Researcher: The target is an HNH endonuclease with this sequence: MSNRLPCINPRCRRTAAAEKYPGSDEIICNGCYKSLPPALRQRWKTLTGRNRKLNRLHKKGAYRVPERNRQWWRISIRYDRAWTAFWLSLKLYFNQSETPVGIEDFLKENGIV

The starting design is a 63-residue minibinder: HPSPKEKLERFVKFLLKKEKEGIKAFKKIDKLQDKYGPEFAKKAKKIAEVLMIIAVIEFRANN

Computed backbone of the complex, before any changes:
């Protein structure tokens, strides 16, 4: 039985094969992506464009020398932060009409309430 | 009374503002990971995510 990842939109029933997206808990299907407001879609395009550029530079060996290893690490972490924060914004966009599941339990577990 | 389109635009603008704040918070947490280890950083990032959820709930209550 293949493992399936759900779409980030809780009202969407589409899934994707987990092996195509290692390390991910969710995906966004093409229909839900096209339903995004233009500002969110533009932010998606900006971030994925940055990732594509980073991958190109990596393949060319631009950061293979030891002097640039720290620079590569900083650039990669900066991209990961931006993507993580953006993905959370997408989750919040699609959950705008629902109370987040497990937030009360999470707050109790961490001593916030 | 703002229109449904205006409410959506305000919400999307709010979400993008929170993304910028989240990036700054994650940067601070990554610096603390060097001192306090990866388990602390993981928990701190989860708390930051919860604070963003609470901010969305407050925004929806006021808009």
């Amino acid at each position: 039985m293949s493992n399936r990842l759900p779409c980030i939109n809780p009202r969407c029933r589409r899934t994707a094969a987990a092996e195509k997206y290692p390390g991910s808990d969710e995906i966004i299907c093409n229909g839900c992506y096209k339903s995004l407001p233009p500002a969110l879609r533009q932010r998606w395009k900006t971030l994925t464009g940055r990732n594509r550029k980073l991958n190109r530079l990596h393949k060319k060996g631009a950061y293979r020398v030891p002097e640039r290893n720290r620079q590569w690490w900083r650039i990669s972490i900066r991209y990961d932060r931006a993507w993580t924060a953006f993905w959370l914004s997408l989750k919040l966009y699609f959950n705008q009409s629902e109370t987040p599941v497990g937030i009360e339990d999470f707050l109790k577990e961490n001593g916030i309430v | 009374h703002p229109s449904p389109k205006e409410k959506l635009e305000r919400f999307v603008k709010f979400l993008l503002k929170k993304e910028k704040e989240g990036i700054k918070a994650f940067k601070k947490i990554d610096k603390l990971q060097d001192k306090y280890g990866p388990e602390f950083a993981k928990k701190a990032k989860k708390i930051a995510e919860v604070l963003m959820i609470i901010a969305v709930i407050e925004f929806r209550a006021n808009n």

Where do they meet?

Modeller: Binder helix 1 lies across target Pro37, Leu40, Arg43 and the helical stretch from Arg81 to Tyr93. Helix 2 covers a largely hydrophobic surface that includes target Leu88, Leu92, Ile103 and Phe106. All structures and binding effects here are computed, not measured. Each design modifies the best so far, the incumbent.

Researcher: What happens with Glu19Asp and Val56Ile?

Modeller: Binder Glu19, in helix 1, forms a salt bridge with target Arg43 and touches Ala85 and Phe86; Val56, in helix 2, meets target Leu92. The calculation strongly disfavors the pair. No reliable binding arrangement emerges. Aspartate keeps the charge but is one carbon shorter and may not span the bridge, though neither substitution is tested alone.

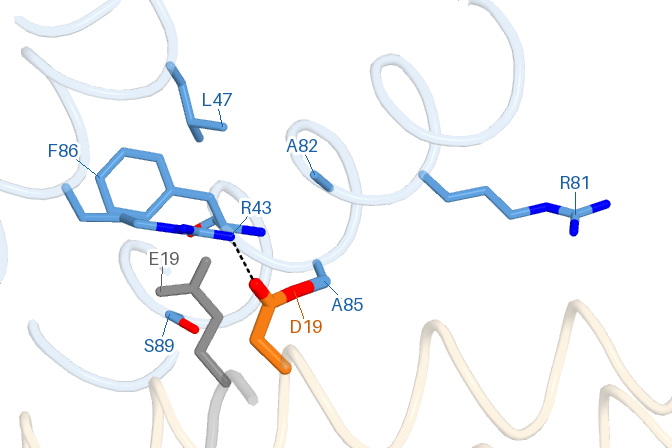
Glu19Asp near target Arg43, Ala85 and Phe86, with the old side chain gray, the new one orange and target residues blue. The close-ups each come from a single predicted structure, whose polar contacts are dashed; the text counts only contacts that most of the models share.

Researcher: And Met52Phe, in helix 2?

Modeller: The methionine rests against target Leu88 and Leu92. Replacing it is predicted to weaken binding. Phenylalanine keeps only Leu88, and binder Val50 loses target Ile103. A rigid ring may fit here less easily than a flexible chain.

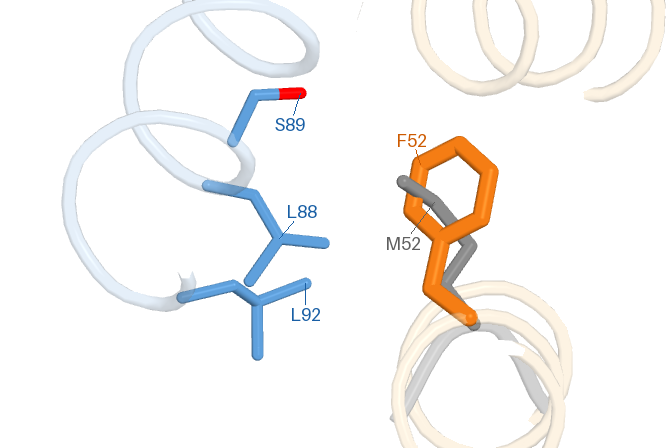
Met52Phe beside target Leu88, Ser89 and Leu92.

Researcher: What about Leu8Glu?

Modeller: Leu8, early in helix 1, touches target Pro37. The modelled interaction gets stronger, and this design becomes the incumbent. Glutamate keeps Pro37 and both contacts and hydrogen-bonds to target Tyr93, which binder Val12 now reaches too. A carboxylate can accept a hydrogen bond from a tyrosine hydroxyl, as leucine cannot. Those gains apparently outweigh helix 2's lost contacts with target Pro100, Phe106 and Ile112.

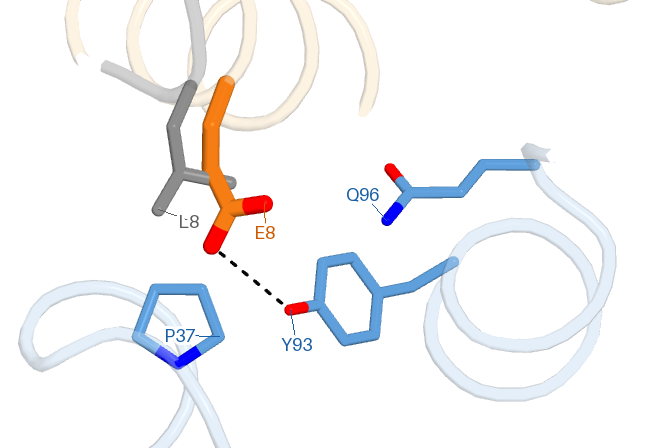
Leu8Glu with target Pro37, Tyr93 and Gln96.

Researcher: How do Glu8Trp and Glu19Gly fare together?

Modeller: These glutamates supply the hydrogen bond to target Tyr93 and the salt bridge to Arg43, respectively. Predicted binding is far weaker. Tryptophan touches target Pro37 and Tyr93 without the hydrogen bond, glycine only grazes Ala85, Leu88 and Ser89, and the binder shifts position. Losing both polar links is a likely cause, though their shares are unclear.

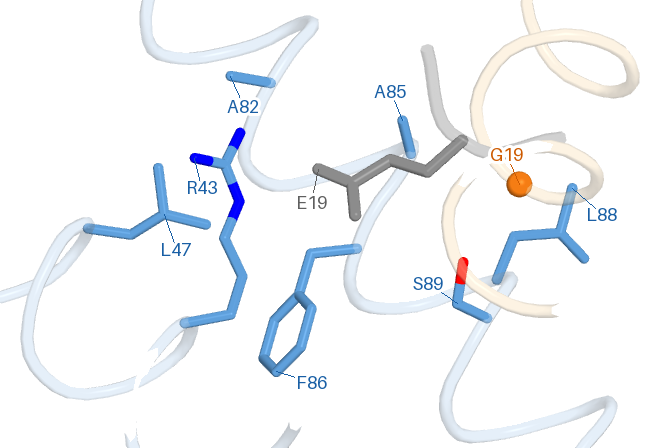
Glu19Gly amid target Arg43, Ala85, Leu88 and Ser89.

Researcher: What does Ile54Leu do?

Modeller: Ile54, in helix 2, has no consistent partner on the target. Predicted binding is essentially unchanged, so the incumbent stays. Leucine reaches target Ile103, and binder Ile57 picks up target Pro100, but these added contacts bring no clear benefit.

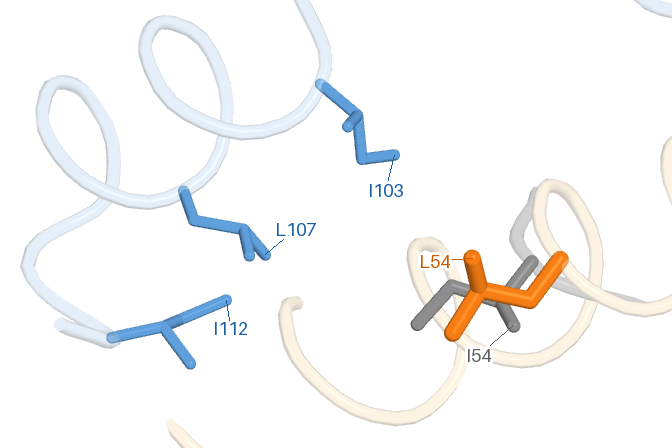
Ile54Leu near target Ile103, Leu107 and Ile112.

Researcher: And Glu8His?

Modeller: Binder Glu8 lies against target Pro37 and Tyr93, hydrogen-bonding to the latter. Histidine is disfavored by the calculation. It touches both residues but lacks the bond, and binder Val12 loses Tyr93, although helix 2 gains target Thr99 and Ile112. Leucine and tryptophan also lack that bond, suggesting that it is what sets glutamate apart.

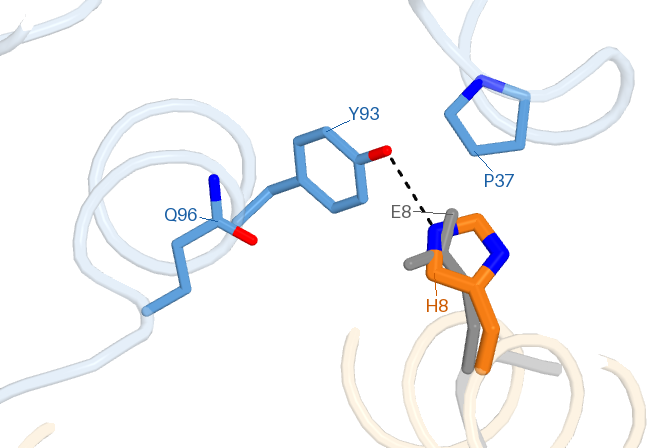
Glu8His alongside target Pro37, Tyr93 and Gln96.

Researcher: What comes of Leu15Thr with Glu19Phe?

Modeller: Leu15, in helix 1, contacts target Leu92 and Tyr93, and its backbone hydrogen-bonds to Ser89. Binder Glu19 pairs with target Arg43. The combination is predicted to weaken binding greatly, and the binder cannot be placed with confidence. Threonine offers less hydrophobic surface and suits helices less well, while phenylalanine cannot form a salt bridge; either could be responsible.

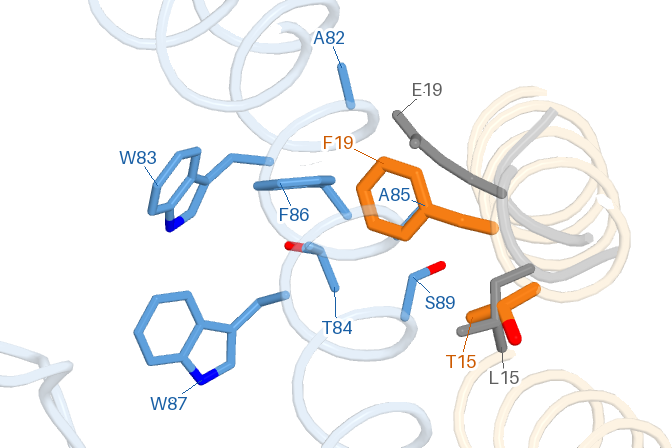
Glu19Phe and Leu15Thr, overlaid on the incumbent's pose, with target Ala85, Phe86 and Ser89.

Researcher: How about Leu15Ala with Glu49Leu?

Modeller: Binder Leu15 sits against target Leu92 and Tyr93, and Glu49, in helix 2, against target Leu88. The modelled interaction gets much weaker, with no dependable structure for the complex. Alanine may leave a gap where leucine fits, though the change at binder position 49 could contribute.

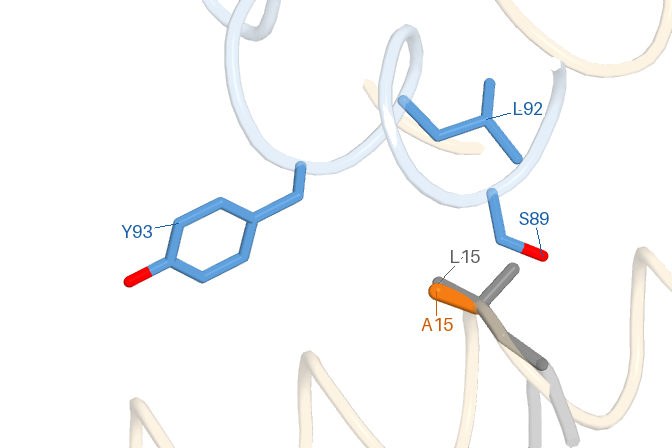
Leu15Ala facing target Ser89, Leu92 and Tyr93.

Researcher: And two tryptophans, Leu16Trp and Glu19Trp?

Modeller: Leu16, in helix 1, touches target Leu40 and Arg43, next to binder Glu19's salt bridge. This design is heavily disfavored by the calculation. Its placement is uncertain, so I can only infer that two large rings crowd the site while removing the arginine's charge partner.

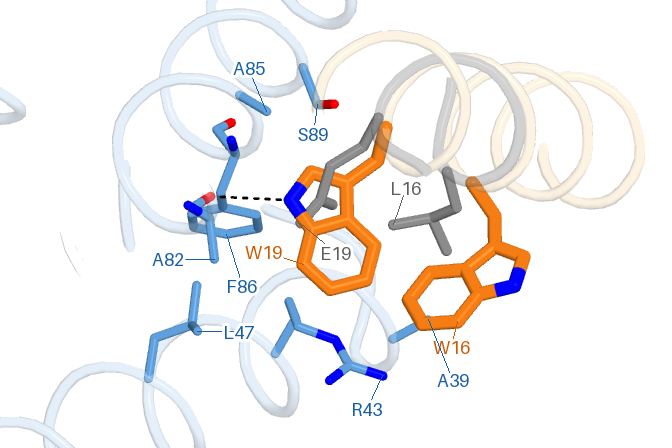
Leu16Trp and Glu19Trp near target Ala39, Arg43 and Phe86.

Researcher: What is the effect of Ile23Lys?

Modeller: Ile23, further along helix 1, contacts target Ala82. The substitution is predicted to weaken binding sharply. Lysine still reaches Ala82 but brings a positive charge close to target Arg43, making repulsion the likely explanation.

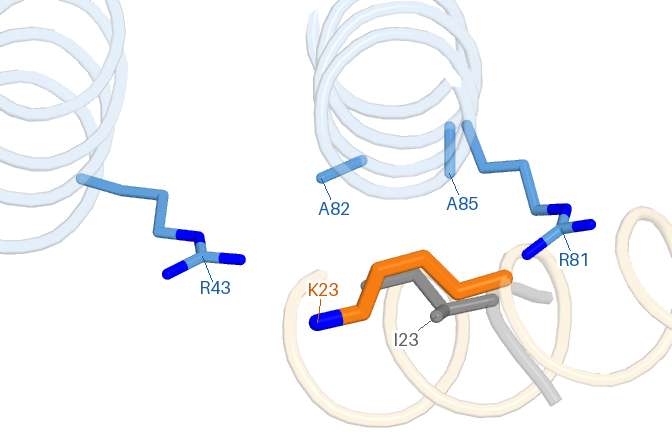
Ile23Lys with target Arg43, Arg81 and Ala82.

Researcher: And Lys27Tyr?

Modeller: Lys27, also in helix 1, lies along target Arg81. With tyrosine, the modelled interaction becomes far weaker. The ring meets target Arg78 instead. Binder Lys45 ends up near the like-charged Arg81, and binder Leu15 loses its hydrogen bond to target Ser89, while binder Ile57 gains target Glu98. The cost may come from these wider rearrangements.

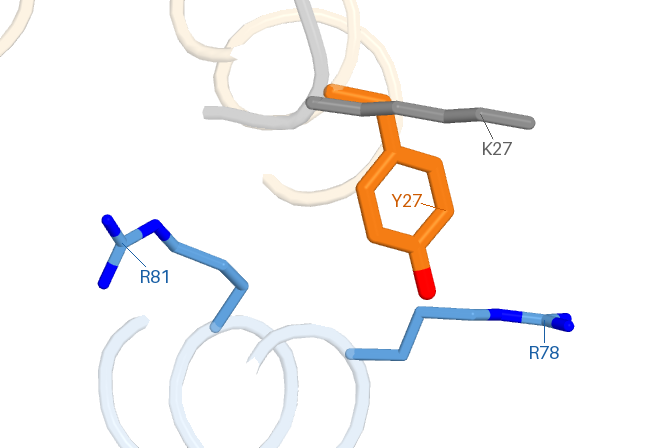
Lys27Tyr beside target Arg78 and Arg81.

Researcher: What about Phe11Arg plus Ile57Leu?

Modeller: Phe11, in helix 1, contacts target Tyr93 and Gln96; Ile57, in helix 2, contacts target Ile103. The calculation strongly disfavors this design and yields no trustworthy arrangement. Losing aromatic packing against Tyr93 is a plausible cause, but the two effects cannot be separated.

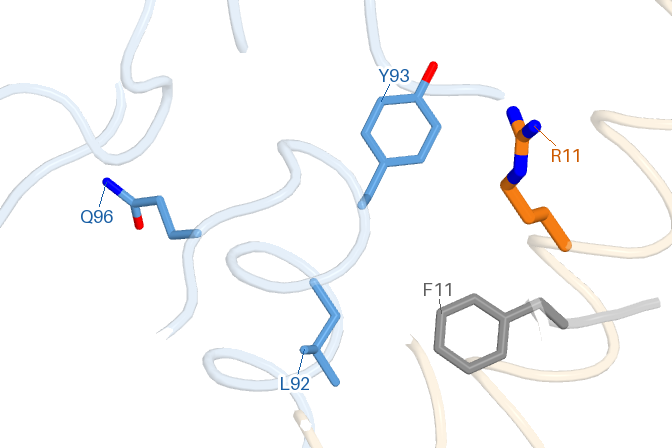
Phe11Arg near target Leu92, Tyr93 and Gln96.

Researcher: What does Glu19Lys do by itself?

Modeller: Binder Glu19 bridges to target Arg43 while resting on Ala85 and Phe86. Predicted binding weakens drastically, and the binder's position is unresolved. Reversing the charge probably turns attraction into repulsion. This isolates position 19 and agrees with the paired designs that replace its glutamate.

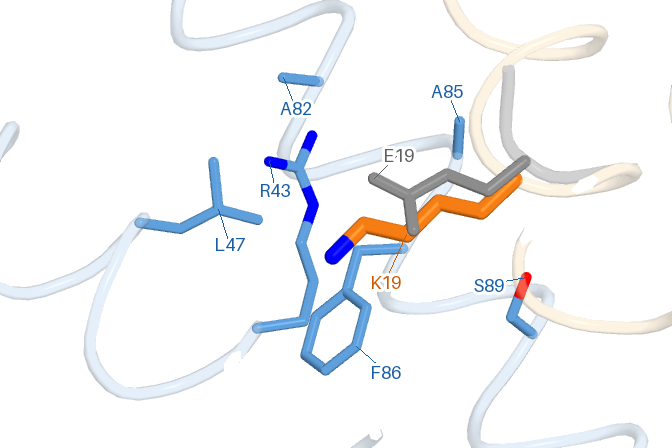
Glu19Lys, overlaid on the incumbent's pose, with target Arg43, Ala85 and Phe86.

Researcher: And Met52Phe, now that the binder carries Glu8?

Modeller: In this incumbent, Met52 touches only target Leu88. The substitution is again disfavored by the calculation. Phenylalanine keeps that same partner, so the contacts alone do not explain the result.

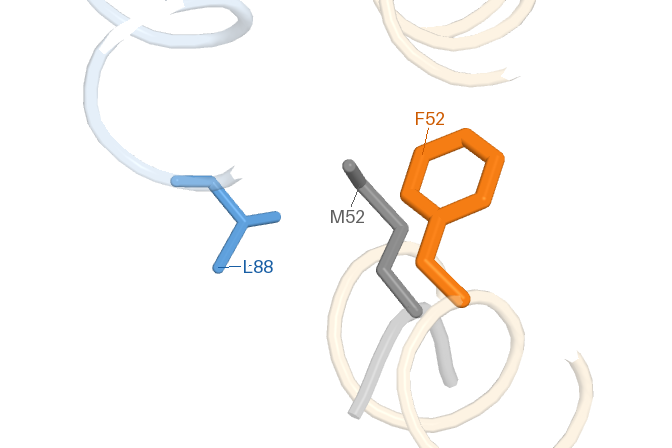
Met52Phe next to target Leu88.

Researcher: What happens when Leu16Tyr is paired with Lys27Asn?

Modeller: Binder Leu16 rests on target Leu40 and Arg43, and binder Lys27 runs alongside target Arg81. The pair is predicted to weaken binding severely. No convincing bound structure results, so the new contacts are unknown. Tyrosine, like tryptophan, may be too bulky for position 16, and asparagine may be too short to lie along the arginine. Either or both could account for the loss.

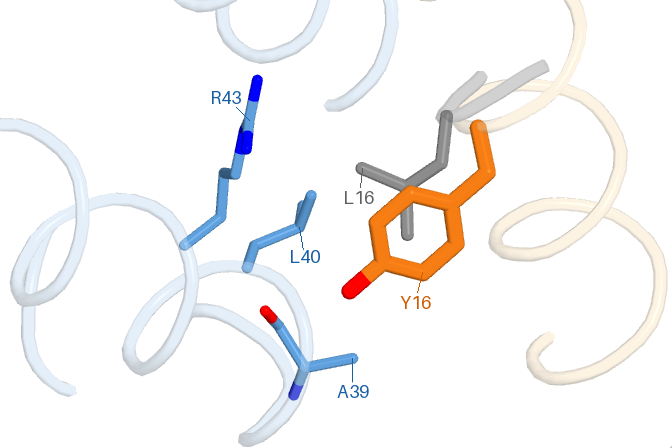
Leu16Tyr near target Ala39, Leu40 and Arg43.

Researcher: How do Glu49Lys and Ile57Met fare?

Modeller: Both are in helix 2, where Glu49 touches target Leu88 and Ile57 touches target Ile103. Together they are predicted to strengthen binding, and both enter the incumbent. Lysine keeps Leu88, methionine reaches target Thr99, and binder Leu15 loses target Leu92. The altered charge or methionine's flexibility might help, but the contacts give no clear reason, and neither substitution can take sole credit.

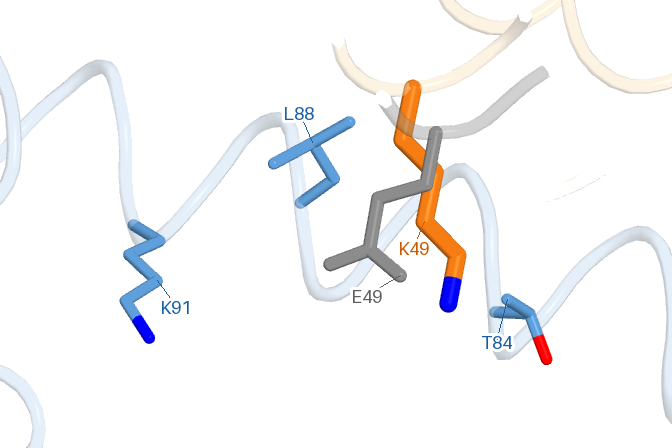
Glu49Lys with target Thr84, Leu88 and Lys91.

Researcher: What about Val50Lys together with Met52Phe?

Modeller: Val50, in helix 2, now contacts target Leu107, and binder Met52 contacts target Leu88. The modelled interaction gets far weaker. Lysine finds no lasting partner on the target, while phenylalanine touches Leu88 and Leu92. A charged side chain probably suits the hydrophobic surface opposite position 50 poorly. Met52Phe is disfavored on its own in earlier designs, so it may share the cost.

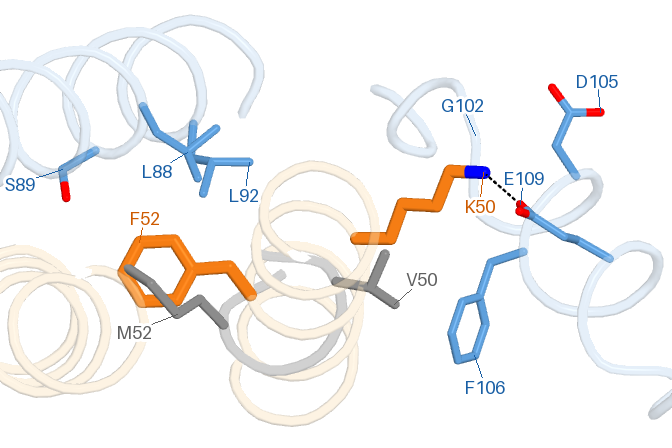
Met52Phe and Val50Lys among target Leu88, Leu92 and Phe106.

Researcher: And Gly22Leu with Val50Leu?

Modeller: Gly22, in helix 1, has no side chain and makes no regular contact with the target; binder Val50 meets target Leu107. This design is favored by the calculation and becomes the incumbent. Binder Leu22 settles against target Ala85, and binder Leu50 against target Ile103 and Phe106. Binder Leu15 regains target Leu92, and binder Ile23 adds target Ala85. Binder Glu19 gains a hydrogen bond to target Ser89, giving up its packing against Arg43 but keeping the salt bridge. Both leucines plausibly bury more hydrophobic surface, and leucine suits a helix better than glycine or valine, though the credit belongs to the pair.

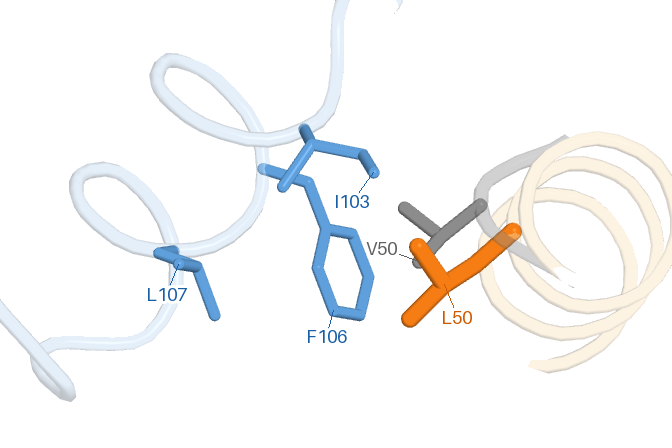
Val50Leu facing target Ile103, Phe106 and Leu107.

Researcher: What do Ile23Leu and Val56Ile do?

Modeller: Binder Ile23 lies over target Ala82 and Ala85, and binder Val56 against target Leu92. These substitutions are predicted to weaken binding, so the incumbent stays. Leucine keeps target Ala82 but trades Ala85 for Arg81, while isoleucine still meets Leu92. Binder Phe11 and Leu15 gain target Gln96 and Ser89, respectively, and binder Met57 loses target Pro100. Since both changes keep hydrophobic character, side-chain shape may matter, but this mix of gains and losses does not show at which position.

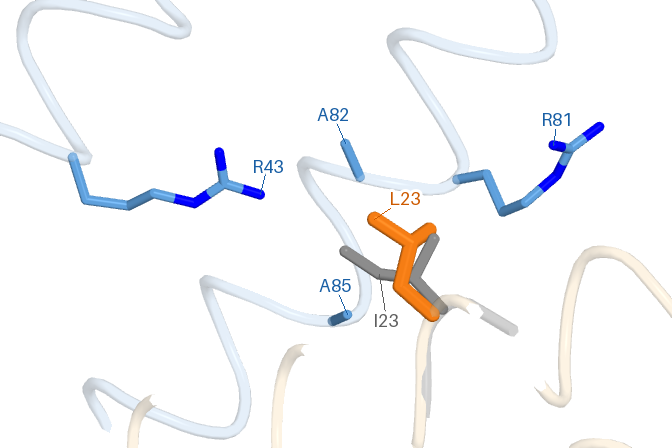
Ile23Leu beside target Arg81, Ala82 and Ala85.

Researcher: Which design comes out best overall?

Modeller: The one carrying Leu8Glu, Gly22Leu, Glu49Lys, Val50Leu and Ile57Met. It is predicted to bind far better than the starting design, and its interface is modelled with confidence. Its sequence is: HPSPKEKEERFVKFLLKKEKELIKAFKKIDKLQDKYGPEFAKKAKKIAKLLMIIAVMEFRANN

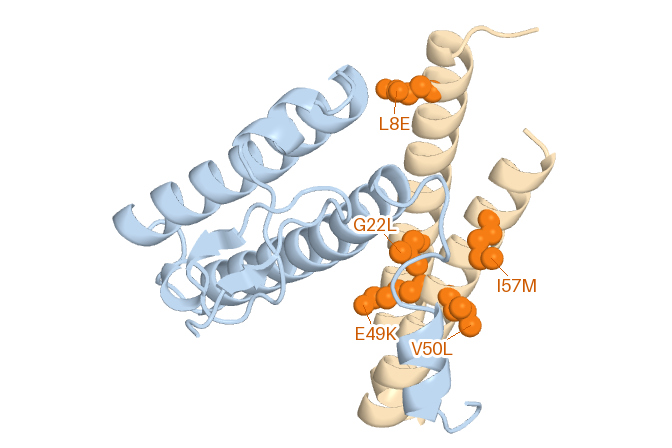
The whole final complex, with the target pale blue, the binder pale orange and the side chains that differ from the start as orange spheres.

Researcher: What does this target want from a binder?

Modeller: The predictions favor hydrophobic packing along both helices, supported by a few well-placed polar links. They prefer glutamate at binder position 19, pairing with target Arg43 and hydrogen-bonding to Ser89, and glutamate at position 8, hydrogen-bonding to target Tyr93. Around these, helix 1 does best with an aromatic ring at 11, leucines at 15, 16 and 22, and isoleucine at 23, though the evidence for the ring and the leucines comes only from paired substitutions. Lysine is preferred to tyrosine at 27.

On helix 2, the calculation favors methionine over phenylalanine at 52, against target Leu88 and Leu92. Leucine at 50, facing target Ile103 and Phe106, lysine at 49 and methionine at 57 each belong to a favored pair. Binder Asp30 and Lys46 form salt bridges with target Arg81 and Glu109, and binder Arg60 hydrogen-bonds to the backbone of target Gln96, but no substitution tests these links.

The predictions argue against positive charge at binder positions 19 and 23, near target Arg43, and against every replacement tried for either glutamate. Less certainly, they also disfavor shrinking position 15, large rings at 16, and charged side chains at 11 or 50.